The most distinctive residue at this site was a leucine in one of the target's loops, which the starting nanobody surrounded with side chains from CDR1 and CDR2. Beside it, CDR3 reached toward a helix and nearby strands. The target was the UPF0102 protein GCM10007876_37230 from Litoribrevibacter, possibly just one domain of it. Every structure and every shift in binding described here came from computation, with nothing measured.

Target sequence: MKQHPRTLKSTKAIGDQFEAYAKNFLIKQGIKLLSSNFYAKSGEIDLIGKDGDILIFFEVRARSNIKHGRPEETVTPKKQMRIRRTASKFLQTNSKYQNTLCRFDVISIIYTDKDQTINWIKNAF

Starting nanobody: EVQLVESGGGLVQAGGSLRLSCVASGITVSTSQLAWYRQPPGNERDWVATINRSRTEYADSVKGRFTVSRDNAKNTLYLQMNSLEPEDTATYYCWDFFNLIWGQGTLVTVSS

In silico complex, binder last:
């Protein structure tokens, strides 16, 4: 019983797990999820949802806080622009939302071996 | 081609008021989704307000003090800033969501 599933998971599997964690958190907060992992040439958006009549594009970030872990990092301007471009593509292919007010949020997850902390940063960029 | 040009920034005393302008070309302000953002010195760009055809939304820190409006004849977006505080000191930017265009920014300095 020495192998823990975490020690066998790839970086992608860990990221997918925390995206699922963020998704469940947002559903419990009353967000209607519309899409996961929306992809376009410009990039990817982790989660897309609605809070009432507001369309929200979520970036999920997970960081270990063990020794080298740091608190939540800001999304770089370059990454912000990729996300903004990808959101524009989503609206182009989903014309019913083109008059819906949009915003960009960050879901920041900081974890250790034993704990996870989630921080929802509304209008992060 | 789309352009956004902010103006109206300056130095103002705490408690004062200032109106910023964002003159647009290449888009129609009344049907666009536009936003005001601000970047305090040494800090990240923060959302201030968004307006589209149907509604306006404000950051909690500015609700009741700032008002967004439009002048469709001049194709201009405004930010009326009242009861200014030193924490409102920032470069203010206009943003067009669909064309992915920022203006150049206009500096607002609120002195205590």

Numbers run sequentially along each chain, with no antibody numbering scheme. Swaps always refer to the binder.

The first trial was F98R in CDR3, where the phenylalanine had rested against target L91 and Q98. It was predicted to be helpful and became the running best. Arginine gave up the L91 contact but hydrogen bonded to target Q98, suggesting that this spot at the loop's edge rewarded a polar group.

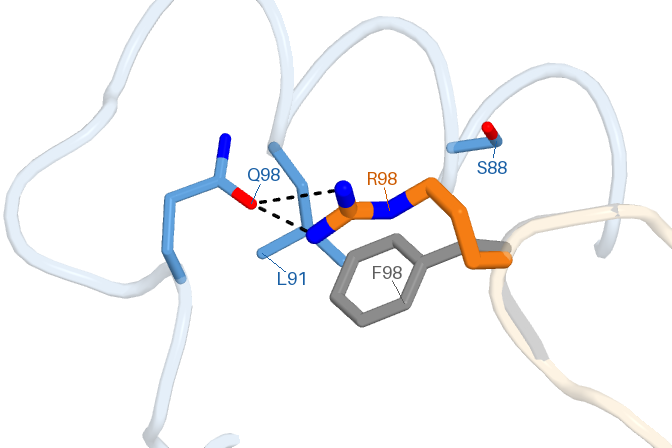
F98R beside target S88, L91 and Q98, with the old side chain gray, the new one orange and target residues blue. Only one of the repeated predictions is pictured each time, with dashes for its possible hydrogen bonds; the discussion ignores those that don't recur across predictions.

Next came L100F, replacing a CDR3 leucine that lay against R84 and R85 on the target helix. The prediction was that it would be very harmful, and it was dropped. The variant could not be placed reliably on the target, so one can only guess that a rigid ring fitted poorly beside the arginines.

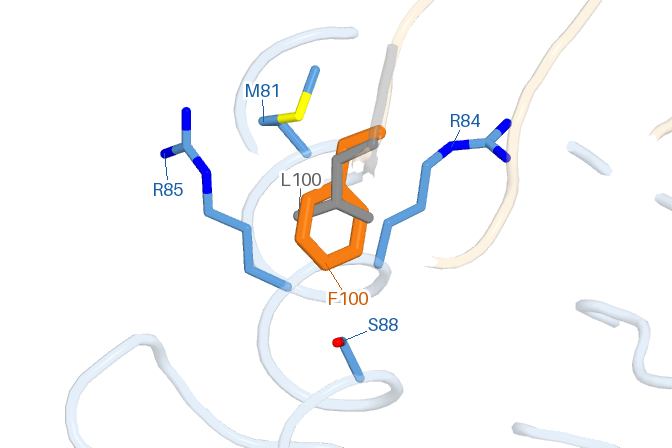
L100F with target M81, R84, R85 and S88.

R98Y/L100I changed both positions, exchanging the arginine bonded to target Q98 and the leucine against the helix. Predicted to be helpful, the pair became the running best. Binder Y98 regained target L91, hydrogen bonded to the backbone of target Q98, and reached target S88 through its own backbone. Binder I100 kept both arginines and added target M81. Tyrosine plausibly combined ring packing with polar bonding, although this trial could not divide the credit.

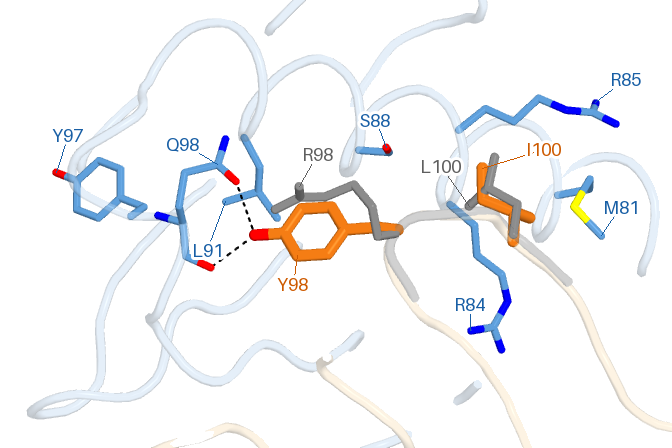
R98Y/L100I with target M81, R84, R85, L91 and Q98.

In R53D/F97Y, the CDR2 arginine had touched target N99, and the CDR3 phenylalanine had nestled against target L91, C102 and F104. Together the swaps were predicted to be harmful. The aspartate hydrogen bonded to N99 and other contacts appeared nearby, but the new tyrosine lost L91, and binder Y98 lost its bond to target Q98. A hydroxyl may have suited that greasy patch poorly, though either swap could have been responsible.

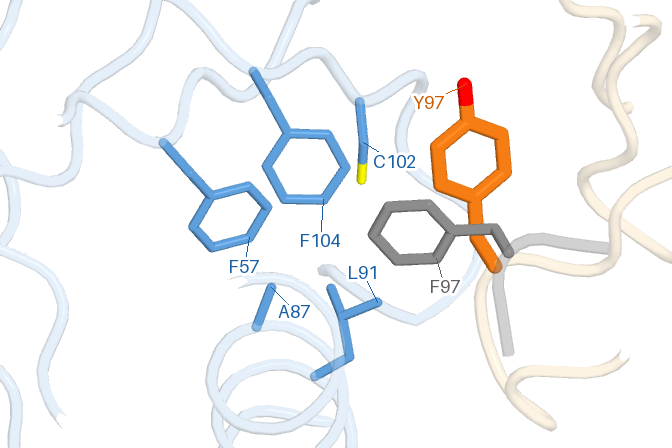
F97Y among target F57, A87, L91, C102 and F104.

R53D/R55G removed two CDR2 arginines, which had leaned on target N99 and L101 respectively. This was predicted to be strongly harmful. The aspartate found no lasting partner, glycine only grazed L101, and binder E57 also came away from that leucine. Thinner coverage of the loop probably outweighed a new bond from binder S54 to the target's N99 backbone.

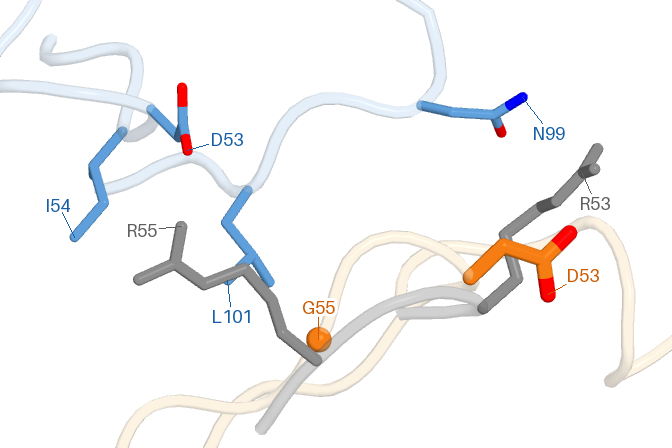
R53D/R55G near target D53, I54, N99 and L101.

The trial of N52S/F97R altered a CDR2 asparagine bonded to the backbone of target N99, along with the ring against target L91, C102 and F104. It too was predicted to be very harmful. No dependable bound structure emerged. A charge in a hydrophobic patch would be a natural suspect, but the shorter serine might also have lost the backbone bond.

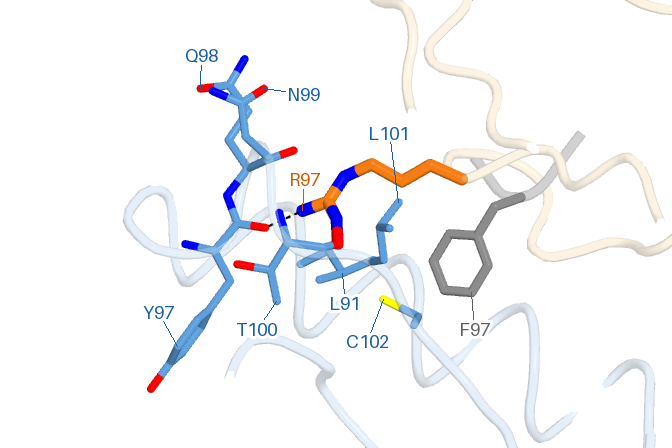
F97R with target L91, N99, L101 and C102.

T50Y enlarged a small CDR2 residue that touched target L101. A strongly harmful effect was predicted. The model could not settle on a docking, perhaps because there was too little room for tyrosine among the side chains around the leucine.

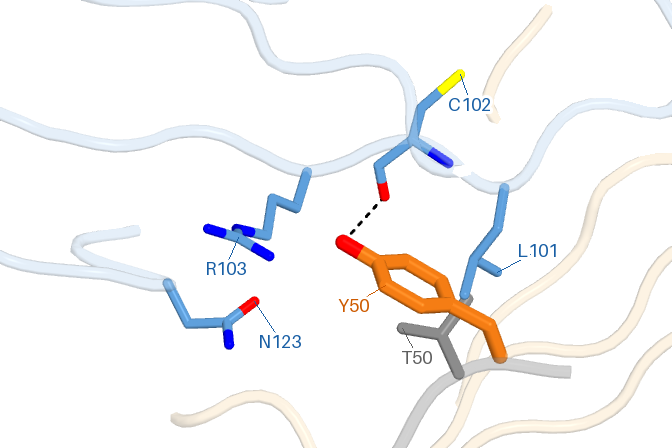
T50Y beside target L101, C102, R103 and N123.

W95D put an acid in place of the CDR3 tryptophan lying against target R84. It was predicted to be very harmful. The aspartate did form a salt bridge with R84, but binder W102 lost that arginine, and binder R53 and Y98 lost contacts with target N99 and S88. The broad indole ring apparently supplied support that a charge pair could not replace.

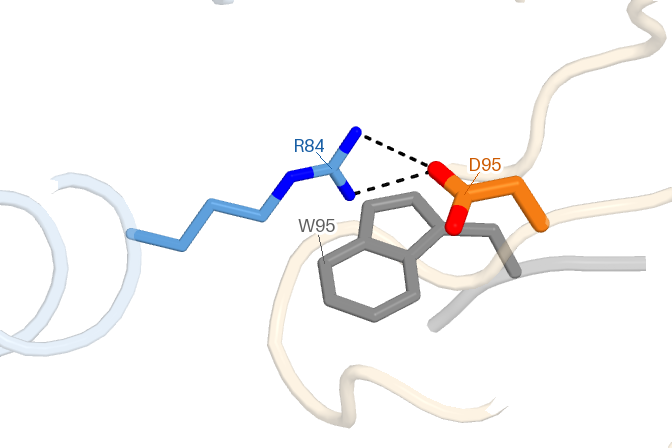
W95D next to target R84.

Q33Y changed the CDR1 glutamine that touched target L101 and hydrogen bonded to the backbone of target C102. The swap came out as strongly harmful in the prediction. Tyrosine kept both interactions and even added a bond to the backbone of target T100, so its own contacts did not explain the result. Binder R53 and Y98 again lost target N99 and S88, hinting that the larger ring shifted the fit.

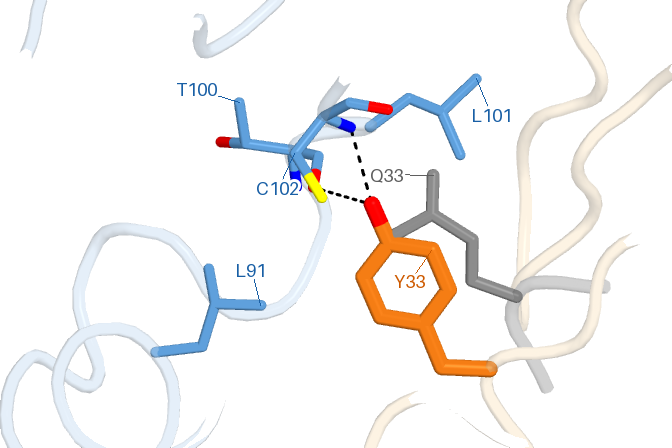
Q33Y with target L91, T100, L101 and C102.

R55G was then tried by itself, removing the side chain that lay on target L101. Even alone, it was predicted to be very harmful. Glycine hardly reached the leucine, and the bond from binder S54 to the target's N99 backbone reappeared without rescuing it. This swap could therefore have accounted for the earlier R53D/R55G result.

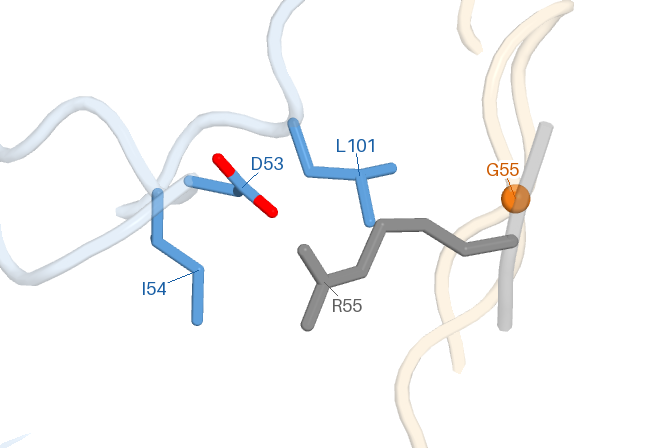
R55G near target D53, I54 and L101.

Y98F deleted just the hydroxyl from the tyrosine that contacted target S88, L91 and Q98. That small change was predicted to be strongly harmful. Phenylalanine kept S88 and L91 and still touched target Q98, but no longer hydrogen bonded to its backbone. This fitted the first trial, in which a side chain capable of hydrogen bonding had also outperformed phenylalanine here.

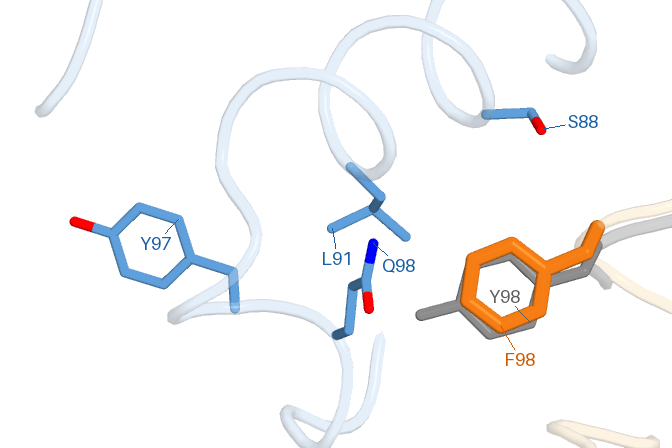
Y98F beside target S88, L91 and Q98.

I100D replaced the isoleucine spanning target M81, R84 and R85 with a short acid. It was predicted to be very helpful and became the running best, with Y98 carried along. The aspartate formed a salt bridge with target R85, and matching that charge was the likely benefit. Unlike W95D, this swap introduced an acid without sacrificing a large ring.

The surroundings adjusted as well. Binder Q33 gained a bond to the backbone of target T100, W95 reached target F104, and framework E44 touched target P77. Binder T50 left target L101, while Y98 lost its bonds to target S88 and Q98, so those particular bonds were evidently dispensable in this arrangement.

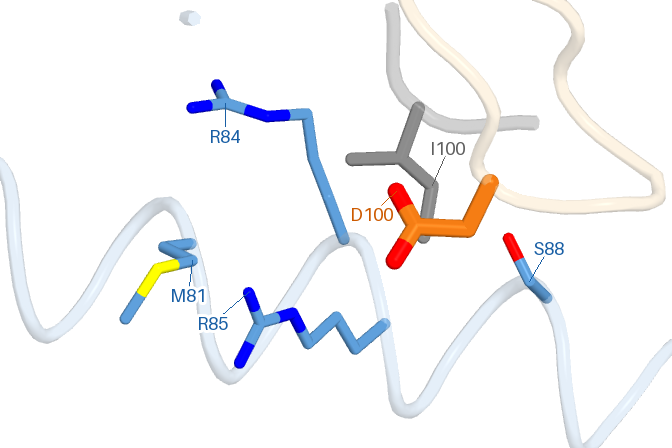
I100D with target M81, R84, R85 and S88.

N52D/Y98A came next. The asparagine had bonded to the backbone of target N99 and touched target L101, while the tyrosine now lay against target L91, Q92 and Q98. The combination was predicted to be very harmful. No trustworthy complex resulted. Aspartate lacks asparagine's side-chain hydrogen bond donor and alanine lacks the ring, so either loss might have mattered.

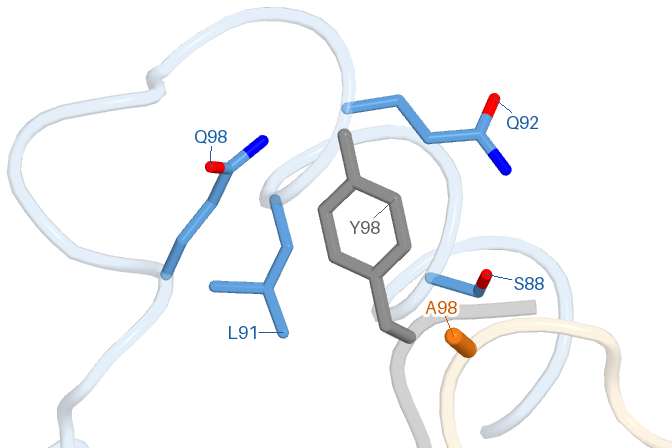
Y98A near target S88, L91, Q92 and Q98.

R55G was repeated on the new running best, where the arginine covered both target I54 and L101. Here it was predicted to be harmful, though less severely than before. Glycine lost I54 and only brushed L101, and a bond to the backbone of target T100 passed from binder Q33 to N52. The missing cover over two hydrophobic residues was the likely cost.

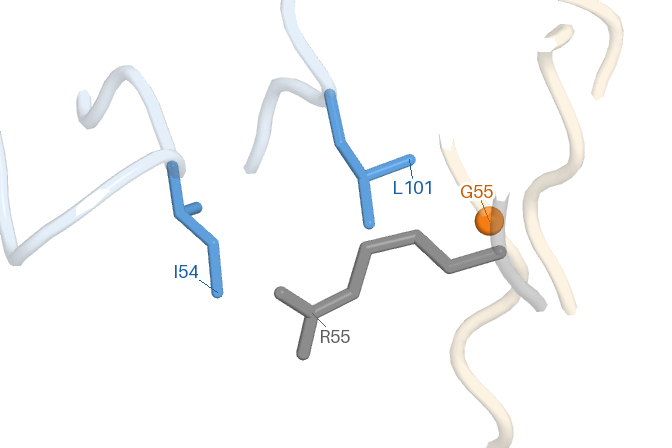
R55G beside target I54 and L101.

R53E/E57L changed the CDR2 residues touching target N99 and L101, respectively. The pair was predicted to be harmless but brought no clear gain, so the running best stayed. Glutamate made no stable contact, leucine kept L101, and binder R55 traded L101 for a salt bridge with target D53. These positions seemed tolerant, although gains and losses could have cancelled.

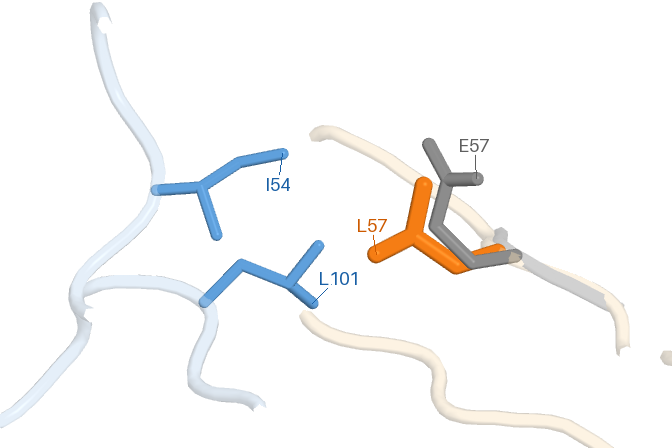
E57L with target I54 and L101.

F97R/Y98N replaced two neighboring CDR3 rings. In the running best, binder F97 sat among target F57, A87, L91, C102 and F104, with Y98 against target L91, Q92 and Q98. The predicted effect was strongly harmful. The variant's position on the target was left uncertain, plausibly because two polar side chains could not cover that largely hydrophobic surface.

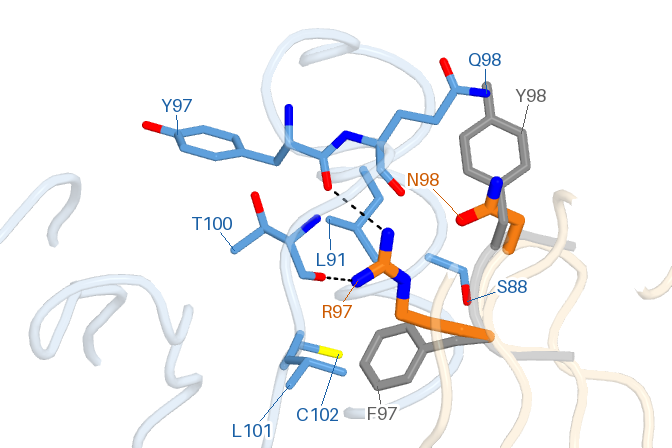
F97R/Y98N near target S88, L91, Q98 and C102.

R55M offered a long, uncharged side chain in place of the arginine over target I54 and L101. This was predicted to be very harmful. Methionine kept L101 and binder T50 returned to it, but I54 was lost. Arginine's extra reach may have mattered, or its charge near target D53, though the contacts did not fully explain so large a drop.

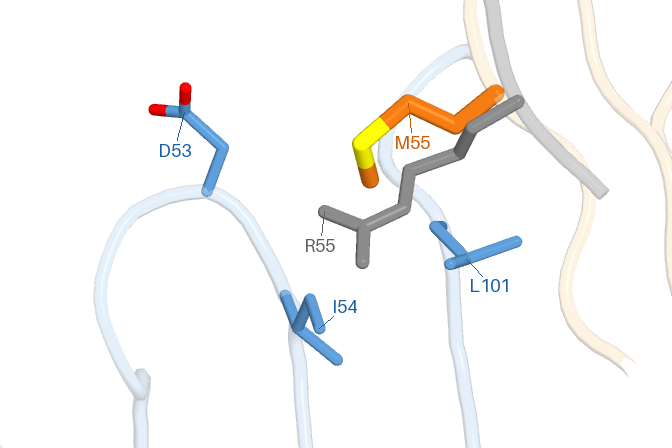
R55M beside target D53, I54 and L101.

F97V/Y98F shrank the residue in the patch around target F104 and removed the hydroxyl from the ring against target L91, Q92 and Q98. A very harmful outcome was predicted, and no reliable binding arrangement was found. Valine may have underfilled the patch, but Y98F had already been costly in an earlier background, so valine's share remained unknown.

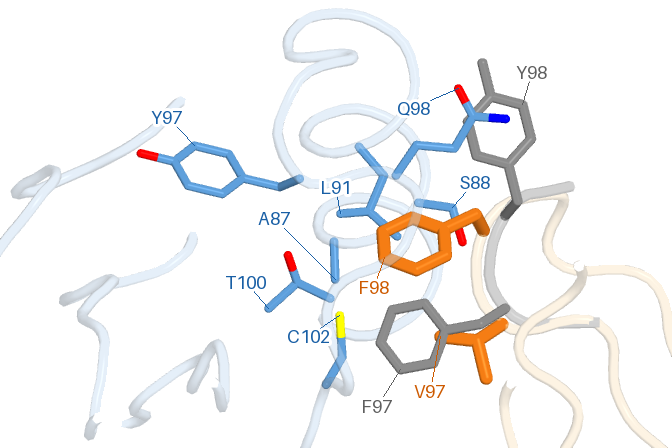
F97V/Y98F laid onto the earlier design's pose, with target A87, S88, L91, Q98 and C102.

The best design overall was the one from the I100D trial, which differed from the start by F98Y/L100D. It was predicted to bind far better than the starting nanobody, and its interface was modelled with confidence.

Final design: EVQLVESGGGLVQAGGSLRLSCVASGITVSTSQLAWYRQPPGNERDWVATINRSRTEYADSVKGRFTVSRDNAKNTLYLQMNSLEPEDTATYYCWDFYNDIWGQGTLVTVSS

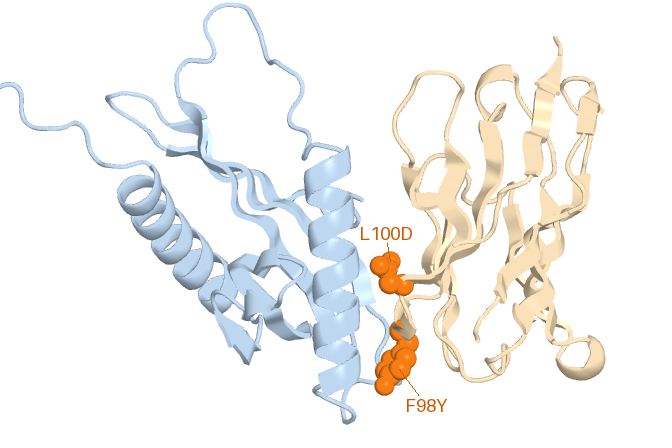
The whole final complex, with the target pale blue, the binder pale orange and the side chains that differ from the start as orange spheres.

For this target, the predictions favored a CDR3 with three aromatic residues and one well-placed acid. That meant binder W95 against target R84 and F104, F97 in the hydrophobic patch, Y98 offering a ring and a hydroxyl near target L91 and Q98, and D100 paired with target R85. The case for F97 was less direct, since it was only ever changed alongside another residue.

Around target L101, the predictions favored the amides of binder Q33 and N52 bonding to the target backbone, although N52 was never tested alone either. They also favored a small residue at binder position 50 and a long, basic arginine at 55, while 53 and 57 appeared more forgiving. The changes to avoid were tyrosine at 33 or 50, phenylalanine at 98 or 100, glycine or methionine at 55, and trading the tryptophan at 95 for an acid, even one that made a salt bridge.